The target was shikimate kinase from Thermomicrobia.

Target sequence: MKIALVGGCGSGKTTIAAELKRAGHDAYIVGQEHSEVRTLWAVRSPEAVVYLHVTLDAVRERRGEHWPGWLYKKQQQRLKNAYEAADVLVNTAEQTVEESVEAILAMFPGDGDHESSAD

Starting binder sequence: GPSRRERNRAMLRRLRRMLRNIKELAKRVEEESGDDDEELRESMEFLRVQMRNLNEESSEEDLEEFEFILMDFQEHAREKLRRVRRRRRRR

Computed backbone of the complex, before any changes:
């Protein structure tokens, strides 16, 4: 199935996308410069939009203690529309990659049945 | 492979140019405001440290992510400069 992943720096987008692709899904990352567009994540007609939430503390733990607070806030503001529109909200600050992938897939029972039916 | 490494070298050159431009923009904010800007200075140090961690062996994703970070810094500094210039126009 086609899954759009949206989230700020340090949210785990790339790792989660890779695991979803390994599980046979068409997972893709919405670029940050495109996330300000109200419906950009919908342009490819995804079956699901997944918002990957991360906290400033988690970003600083993963990317460096000096990660600027203003940068985190700017990214959060840019992503506000995606947060409001997402089908699935995943708190990656509180979960492993495996737990995040499991949470996403739990929203789509019978994943093989959905791969070609959405047109 | 060599083509990935060549792409990374070109990207690193672009990232260095962007960082130089952001340094100049931050300098102009302080010059035109007449004040030191601690937030920008700390942010520039953050960028310098992040840039040193990148090289030709970095993933393309890491390089692209840093490009987006630089774009956000550039926009942030431009907004500060616009605020300074609005205040000067009102004199």
């Amino acid at each position: 199935m086609k899954i759009a992943l949206v989230g700020g720096c340090g949210s785990g987008k790339t790792t989660i996308a890779a695991e979803l692709k390994r599980a046979g899904h068409d997972a893709y990352i919405v670029g940050q410069e495109h996330s300000e567009v109200r419906t950009l994540w919908a342009v490819r007609s995804p079956e699901a939009v997944v918002y990957l939430h991360v906290t400033l503390d988690a970003v600083r733990e993963r990317r460096g203690e000096h990660w600027p607070g203003w940068l985190y806030k700017k990214q959060q503001q840019r992503l506000k529309n995606a947060y409001e529109a997402a089908d699935v909200l995943v708190n990656t600050a509180e979960q492993t990659v495996e737990e995040s992938v499991e949470a996403i897939l739990a929203m789509f029972p019978g994943d093989g049945d959905h791969e070609s039916s959405a047109d | 492979g060599p083509s990935r490494r060549e792409r990374n070298r070109a990207m690193l050159r672009r990232l260095r140019r962007m960082l130089r431009n952001i340094k100049e923009l931050a300098k102009r904010v302080e010059e035109e405001s007449g004040d030191d800007d601690e937030e920008l200075r700390e942010s520039m140090e953050f960028l310098r440290v992040q840039m040193r961690n990148l090289n030709e062996e970095s993933s393309e994703e890491d390089l692209e992510e840093f490009e987006f970070i630089l774009m956000d810094f550039q926009e942030h500094a431009r907004e500060k400069l616009r605020r300074v210039r609005r205040r000067r126009r009102r004199r």

Every structure and binding outcome described here was computed, and none was measured.

The first trial, p.Phe68Gly + p.Ile69Leu, greatly worsened predicted binding relative to the starting design. In the binder's third helix, Phe68 had rested against target Gln32 and Glu33, whereas glycine only grazed target His34. Leu69 kept isoleucine's contact with target Trp67 but lost Leu71. Reduced packing was a plausible cause, although neither edit could be blamed individually.

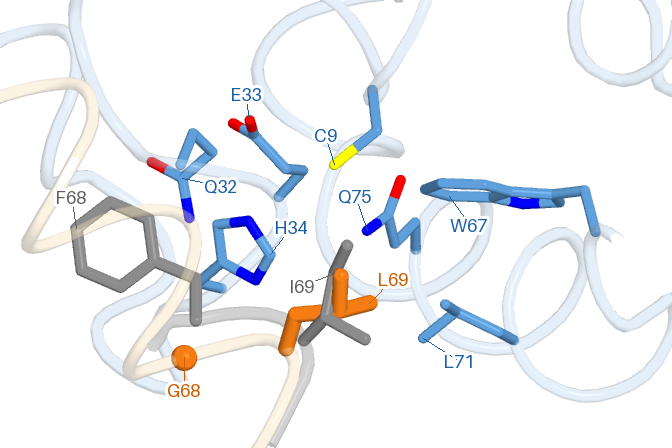
Binder p.Phe68Gly + p.Ile69Leu near target Gln32, Glu33, His34, Trp67 and Leu71, with old side chains gray, new ones orange and target residues blue. Here and below, any dashes link polar atoms that lie close in one sampled model; the description keeps to bonds found in a majority of the models.

Swapped into the working design, still the starting sequence, p.Asp72Lys severely impaired modelled binding. Asp72, in the third helix, had lain against target Leu71 and Lys74 and formed a salt bridge with target Arg78. With lysine, no reliable pose emerged. Placing a positive charge beside these basic residues probably turned attraction into repulsion.

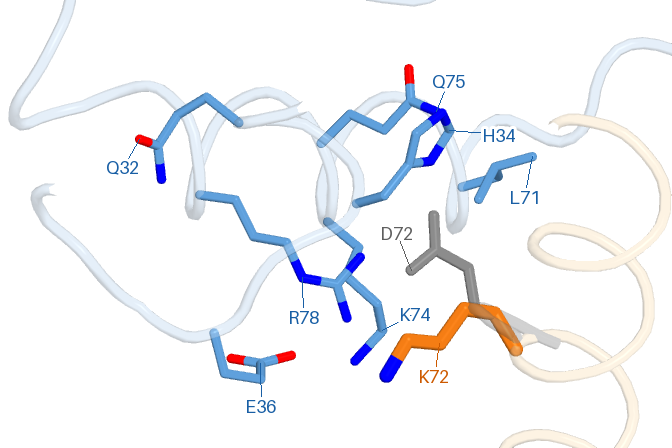
Binder p.Asp72Lys near target Leu71, Lys74 and Arg78.

With p.Ser43Thr, predicted affinity improved, and the edit was carried forward. Ser43, in the binder's second helix, had hydrogen-bonded to target Trp70. Threonine preserved that bond and also packed against the tryptophan, as binder Asp72 now did too. The added methyl group presumably supplied nonpolar contact without sacrificing the hydroxyl.

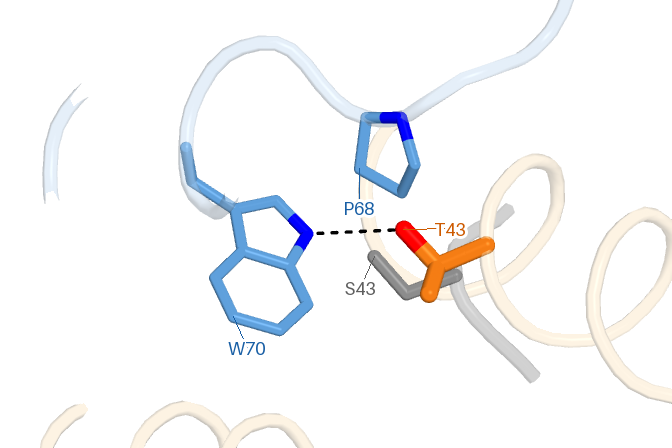
Binder p.Ser43Thr near target Pro68 and Trp70.

Relative to the working design, p.Glu65Asp + p.Phe68Ser gave a much poorer predicted binder. In the third helix, Asp65 retained glutamate's salt bridge to target Arg63 and its proximity to the like-charged target Glu33, but exchanged packing on Cys9 for a hydrogen bond to His34. Ser68 touched target His34, as Phe68 did in the working design. Both side chains were smaller, so either or both might have left the surface poorly filled.

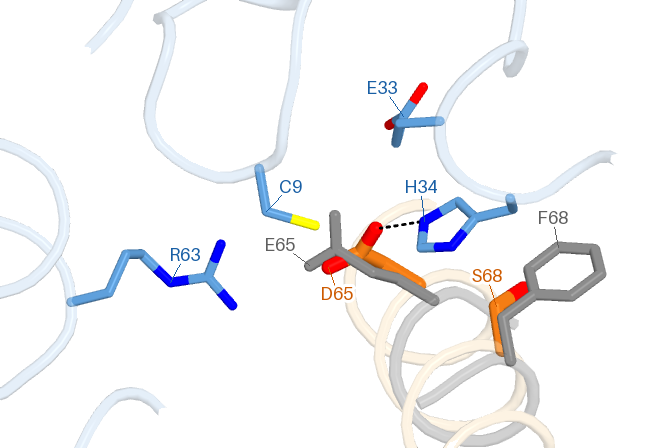
Binder p.Glu65Asp + p.Phe68Ser near target Cys9, Glu33, His34 and Arg63.

The edit p.Ile69Val weakened computed binding. Valine still met target Trp67 and Leu71, while binder Glu65 gained packing on target Arg63 and binder Glu75 a salt bridge to target Arg78. These contacts did not explain the decline, although valine, one carbon smaller, may have filled the hydrophobic site less completely.

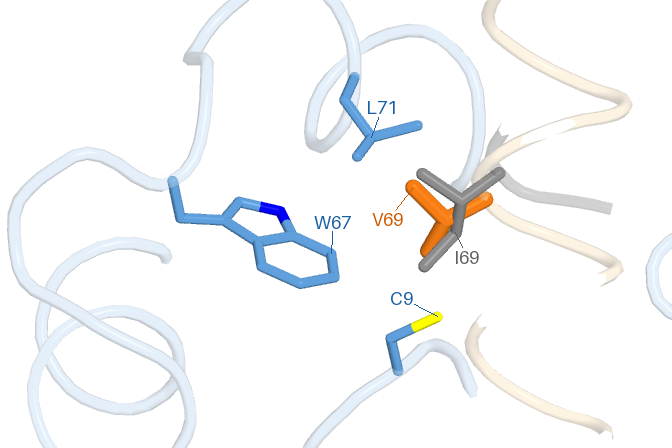
Binder p.Ile69Val near target Cys9, Trp67 and Leu71.

Introducing p.Phe73Trp sharply reduced predicted binding. Both the old and new rings at this third-helix position lay against target Trp70, and binder Asp72 gained a salt bridge to target Lys74. No lost contact accounted for the result, but the larger indole may have been difficult to accommodate beside the target's own tryptophan.

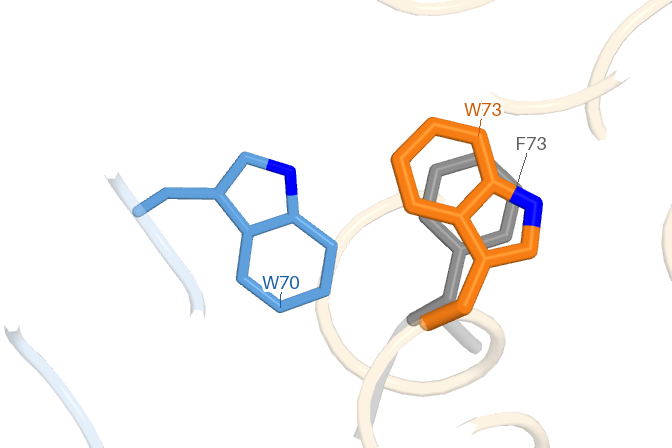
Binder p.Phe73Trp near target Trp70.

For p.Glu61His + p.Phe73Ala, modelled affinity rose, and both edits entered the working design. Glu61, in the third helix, had made no consistent target contact, and histidine only brushed target Thr14 and Ile29. Ala73 still touched target Trp70 despite losing the ring. A small side chain might have let that tryptophan settle more comfortably, consistent with the Trp73 result, but neither edit was tested alone.

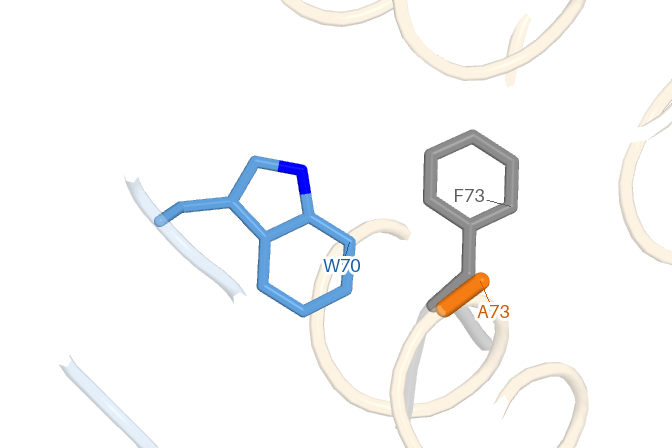
Binder p.Phe73Ala near target Trp70.

Compared with the working design, p.Asp72Glu yielded a poorer predicted binder. Glutamate maintained the salt bridge to target Arg78 and the packing on Trp70 and Leu71, but no longer packed on target Lys74, which formed a salt bridge with binder Glu79. Because the charge was unchanged, the longer side chain probably fitted less well.

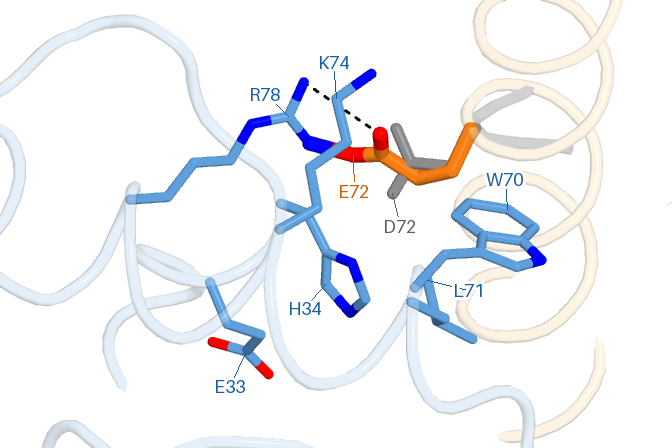
Binder p.Asp72Glu near target Trp70, Leu71, Lys74 and Arg78.

The edit p.Phe68Tyr left predicted binding about the same and was not adopted. Tyrosine leaned on target His34 just as phenylalanine had. Its hydroxyl found no new partner, suggesting that the added polarity was tolerated without being useful.

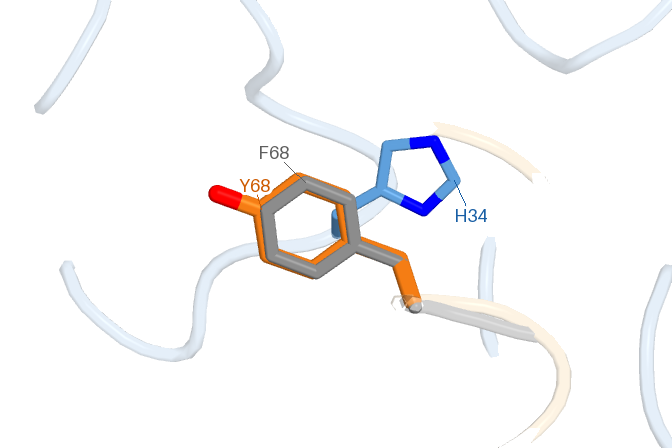
Binder p.Phe68Tyr near target His34.

Placed in the working design, p.Asp72Asn greatly impaired computed binding. Asparagine preserved the packing on target Trp70, Leu71 and Lys74, but the salt bridge to Arg78 became a hydrogen bond. Binder Phe68 moved from target His34 to Gln32 and Arg78, and binder Glu75 gained a salt bridge to that arginine. Since asparagine closely matches aspartate in size, the missing charge was the likely cause, in keeping with the milder penalty for glutamate.

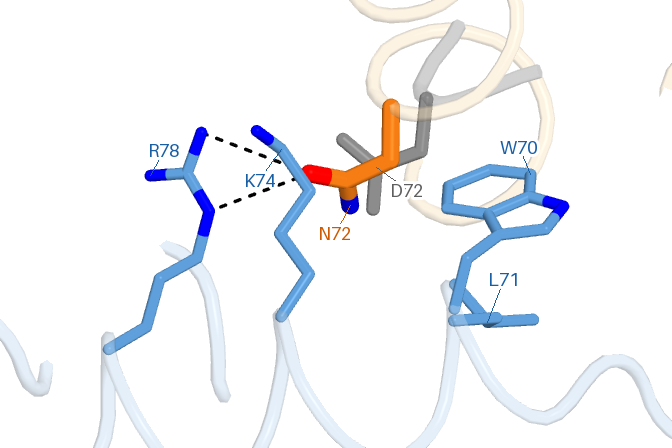
Binder p.Asp72Asn near target Trp70, Leu71, Lys74 and Arg78.

With p.Phe46Met, predicted affinity increased, and the edit was kept. Like phenylalanine, methionine at this second-helix position packed against the target loop residues His66, Trp67 and Pro68. In addition, binder Glu45 now touched target His66, and binder Gln50 hydrogen-bonded to target Arg63. The flexible, nonpolar side chain may have allowed the helix to sit more closely against the loop.

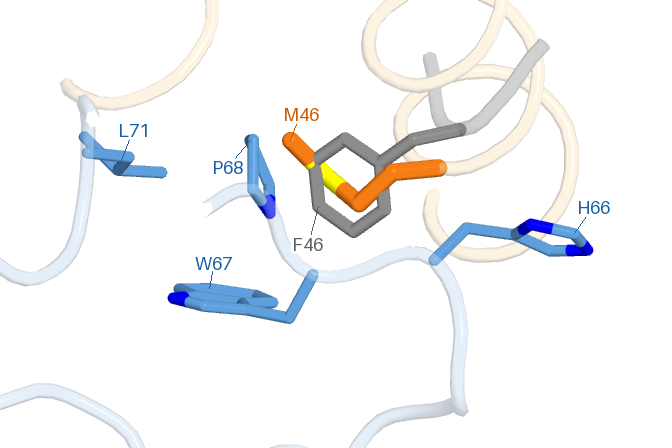
Binder p.Phe46Met near target His66, Trp67 and Pro68.

Against the working design, p.Ile69Arg + p.His76Leu produced a far weaker predicted binder. Arg69 gave up isoleucine's packing on target Trp67 and Leu71 and scarcely reached target His34. Further along the third helix, Leu76 had no stable contact where histidine had met target Trp70. The binder shifted, its Gln50 and Glu65 lost their bonds to target Arg63, and its Glu65 also left target Cys9. This trial could not apportion the loss between the edits.

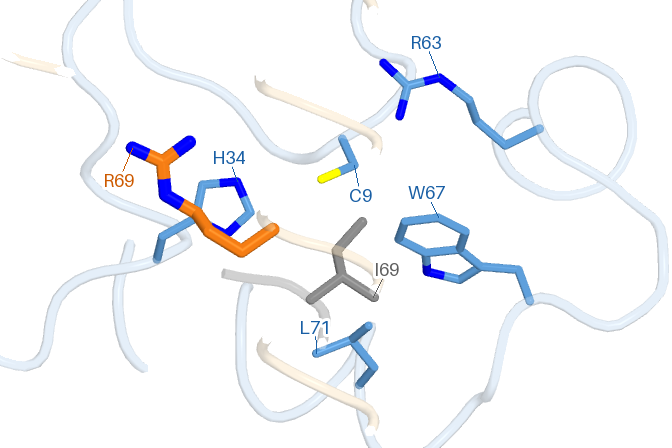
Binder p.Ile69Arg near target Cys9, His34, Arg63, Trp67 and Leu71.

The edit p.Met46Lys strongly worsened modelled binding. Lysine still lay against target His66, Trp67 and Pro68, and binder Thr43 gained contact with that proline, but binder Gln50 lost its hydrogen bonds to the side chain and backbone of target Arg63. A charged group was probably costly on this largely nonpolar patch, which had accepted both phenylalanine and methionine.

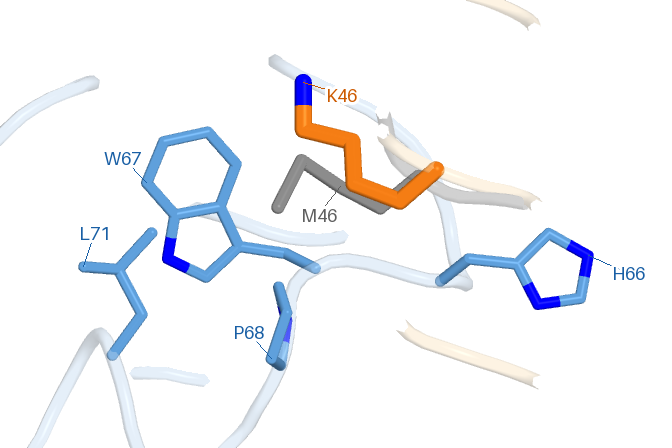
Binder p.Met46Lys near target His66, Trp67 and Pro68.

Combining p.Glu65Phe + p.Ile69Met substantially diminished predicted binding. Phe65 packed on target Ile29 and His34, giving up glutamate's contact with Cys9 and its salt bridge to Arg63. Met69 kept isoleucine's partners, target Trp67 and Leu71. Losing the salt bridge may have outweighed any relief from repulsion by target Glu33, although a poorer fit of methionine could not be excluded.

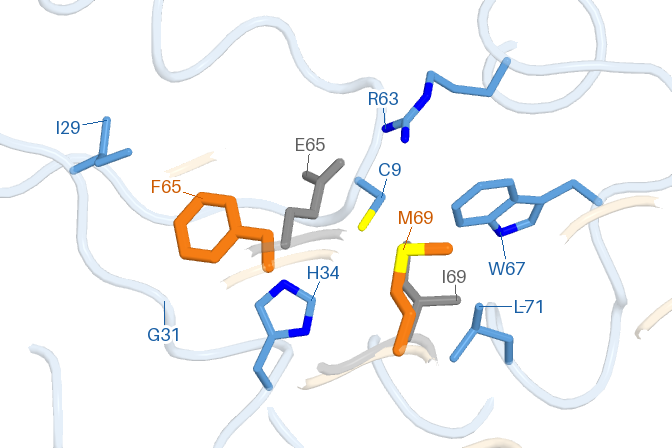
Binder p.Glu65Phe + p.Ile69Met near target Cys9, Ile29, His34, Arg63, Trp67 and Leu71.

On its own, p.Ile69Arg lowered computed affinity far below that of the working design. Arginine retained packing on target Trp67 and Leu71 but brought a positive charge close to target Arg63. Binder Gln50 and Glu65 again lost their bonds to Arg63, and Glu65 turned from target Cys9 to pack against and hydrogen-bond with His34. Repulsion probably disrupted this polar network, and the edit sufficed for a large predicted loss without p.His76Leu.

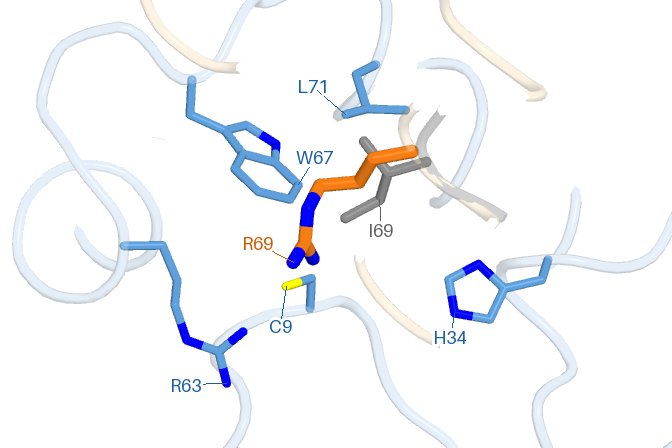
Binder p.Ile69Arg near target Cys9, His34, Arg63, Trp67 and Leu71.

Relative to the working design, p.Phe68Met gave a roughly equivalent predicted binder and was not retained. Methionine took over phenylalanine's contact with target His34. Together with the tyrosine result, this suggested that a sizeable side chain sufficed here and that it need not be aromatic.

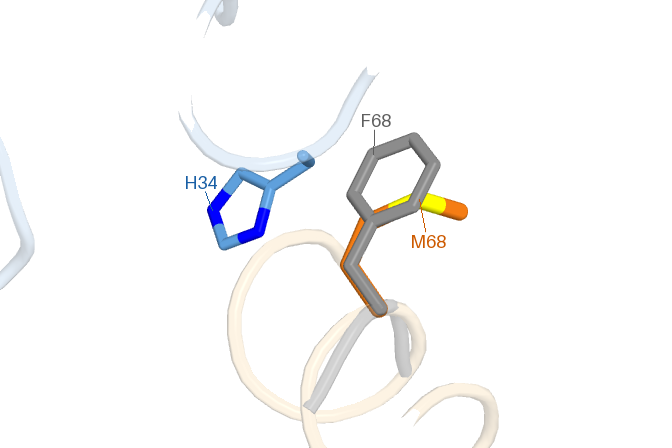
Binder p.Phe68Met near target His34.

The best design overall carried p.Ser43Thr + p.Phe46Met + p.Glu61His + p.Phe73Ala. It was predicted to bind far better than the starting design, with a confidently modelled interface.

Final binder sequence: GPSRRERNRAMLRRLRRMLRNIKELAKRVEEESGDDDEELRETMEMLRVQMRNLNEESSEHDLEEFEFILMDAQEHAREKLRRVRRRRRRR

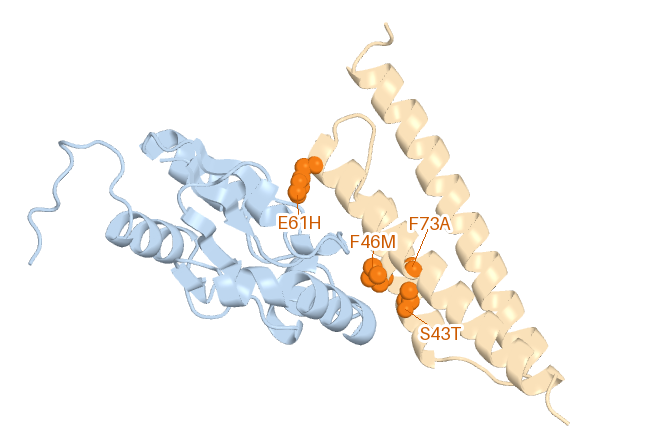
The whole final complex, with the target pale blue, the binder pale orange and side chains that differ from the start shown as orange spheres.

The predictions favored a binder whose second and third helices fitted around target Trp67 and Trp70, with acidic residues facing target Arg63 and Arg78. On the second helix, binder position 43 did best with threonine, which both hydrogen-bonded to and packed on target Trp70. Position 46 favored flexible, nonpolar methionine against the target's His66 to Pro68 loop. Binder Glu39, Glu42, Glu45 and Gln50 added contacts but were never varied.

On the third helix, the predictions favored isoleucine at binder position 69, against target Trp67 and Leu71, and aspartate at 72, where both charge and short reach appeared to matter. Glutamate at 65, paired with target Arg63, and histidine at 76, against target Trp70, were worth keeping, although their replacements were tested only in pairs. Position 68 accepted phenylalanine, tyrosine or methionine beside target His34. Alanine at 73 was favored in combination with histidine at 61.

The changes to avoid, by these predictions, were positive charge at binder positions 46, 69 or 72, neutralizing or lengthening Asp72, shortening Ile69 and enlarging position 73 to tryptophan. Glycine and serine at 68 were also suspect, though each was tried only alongside another edit.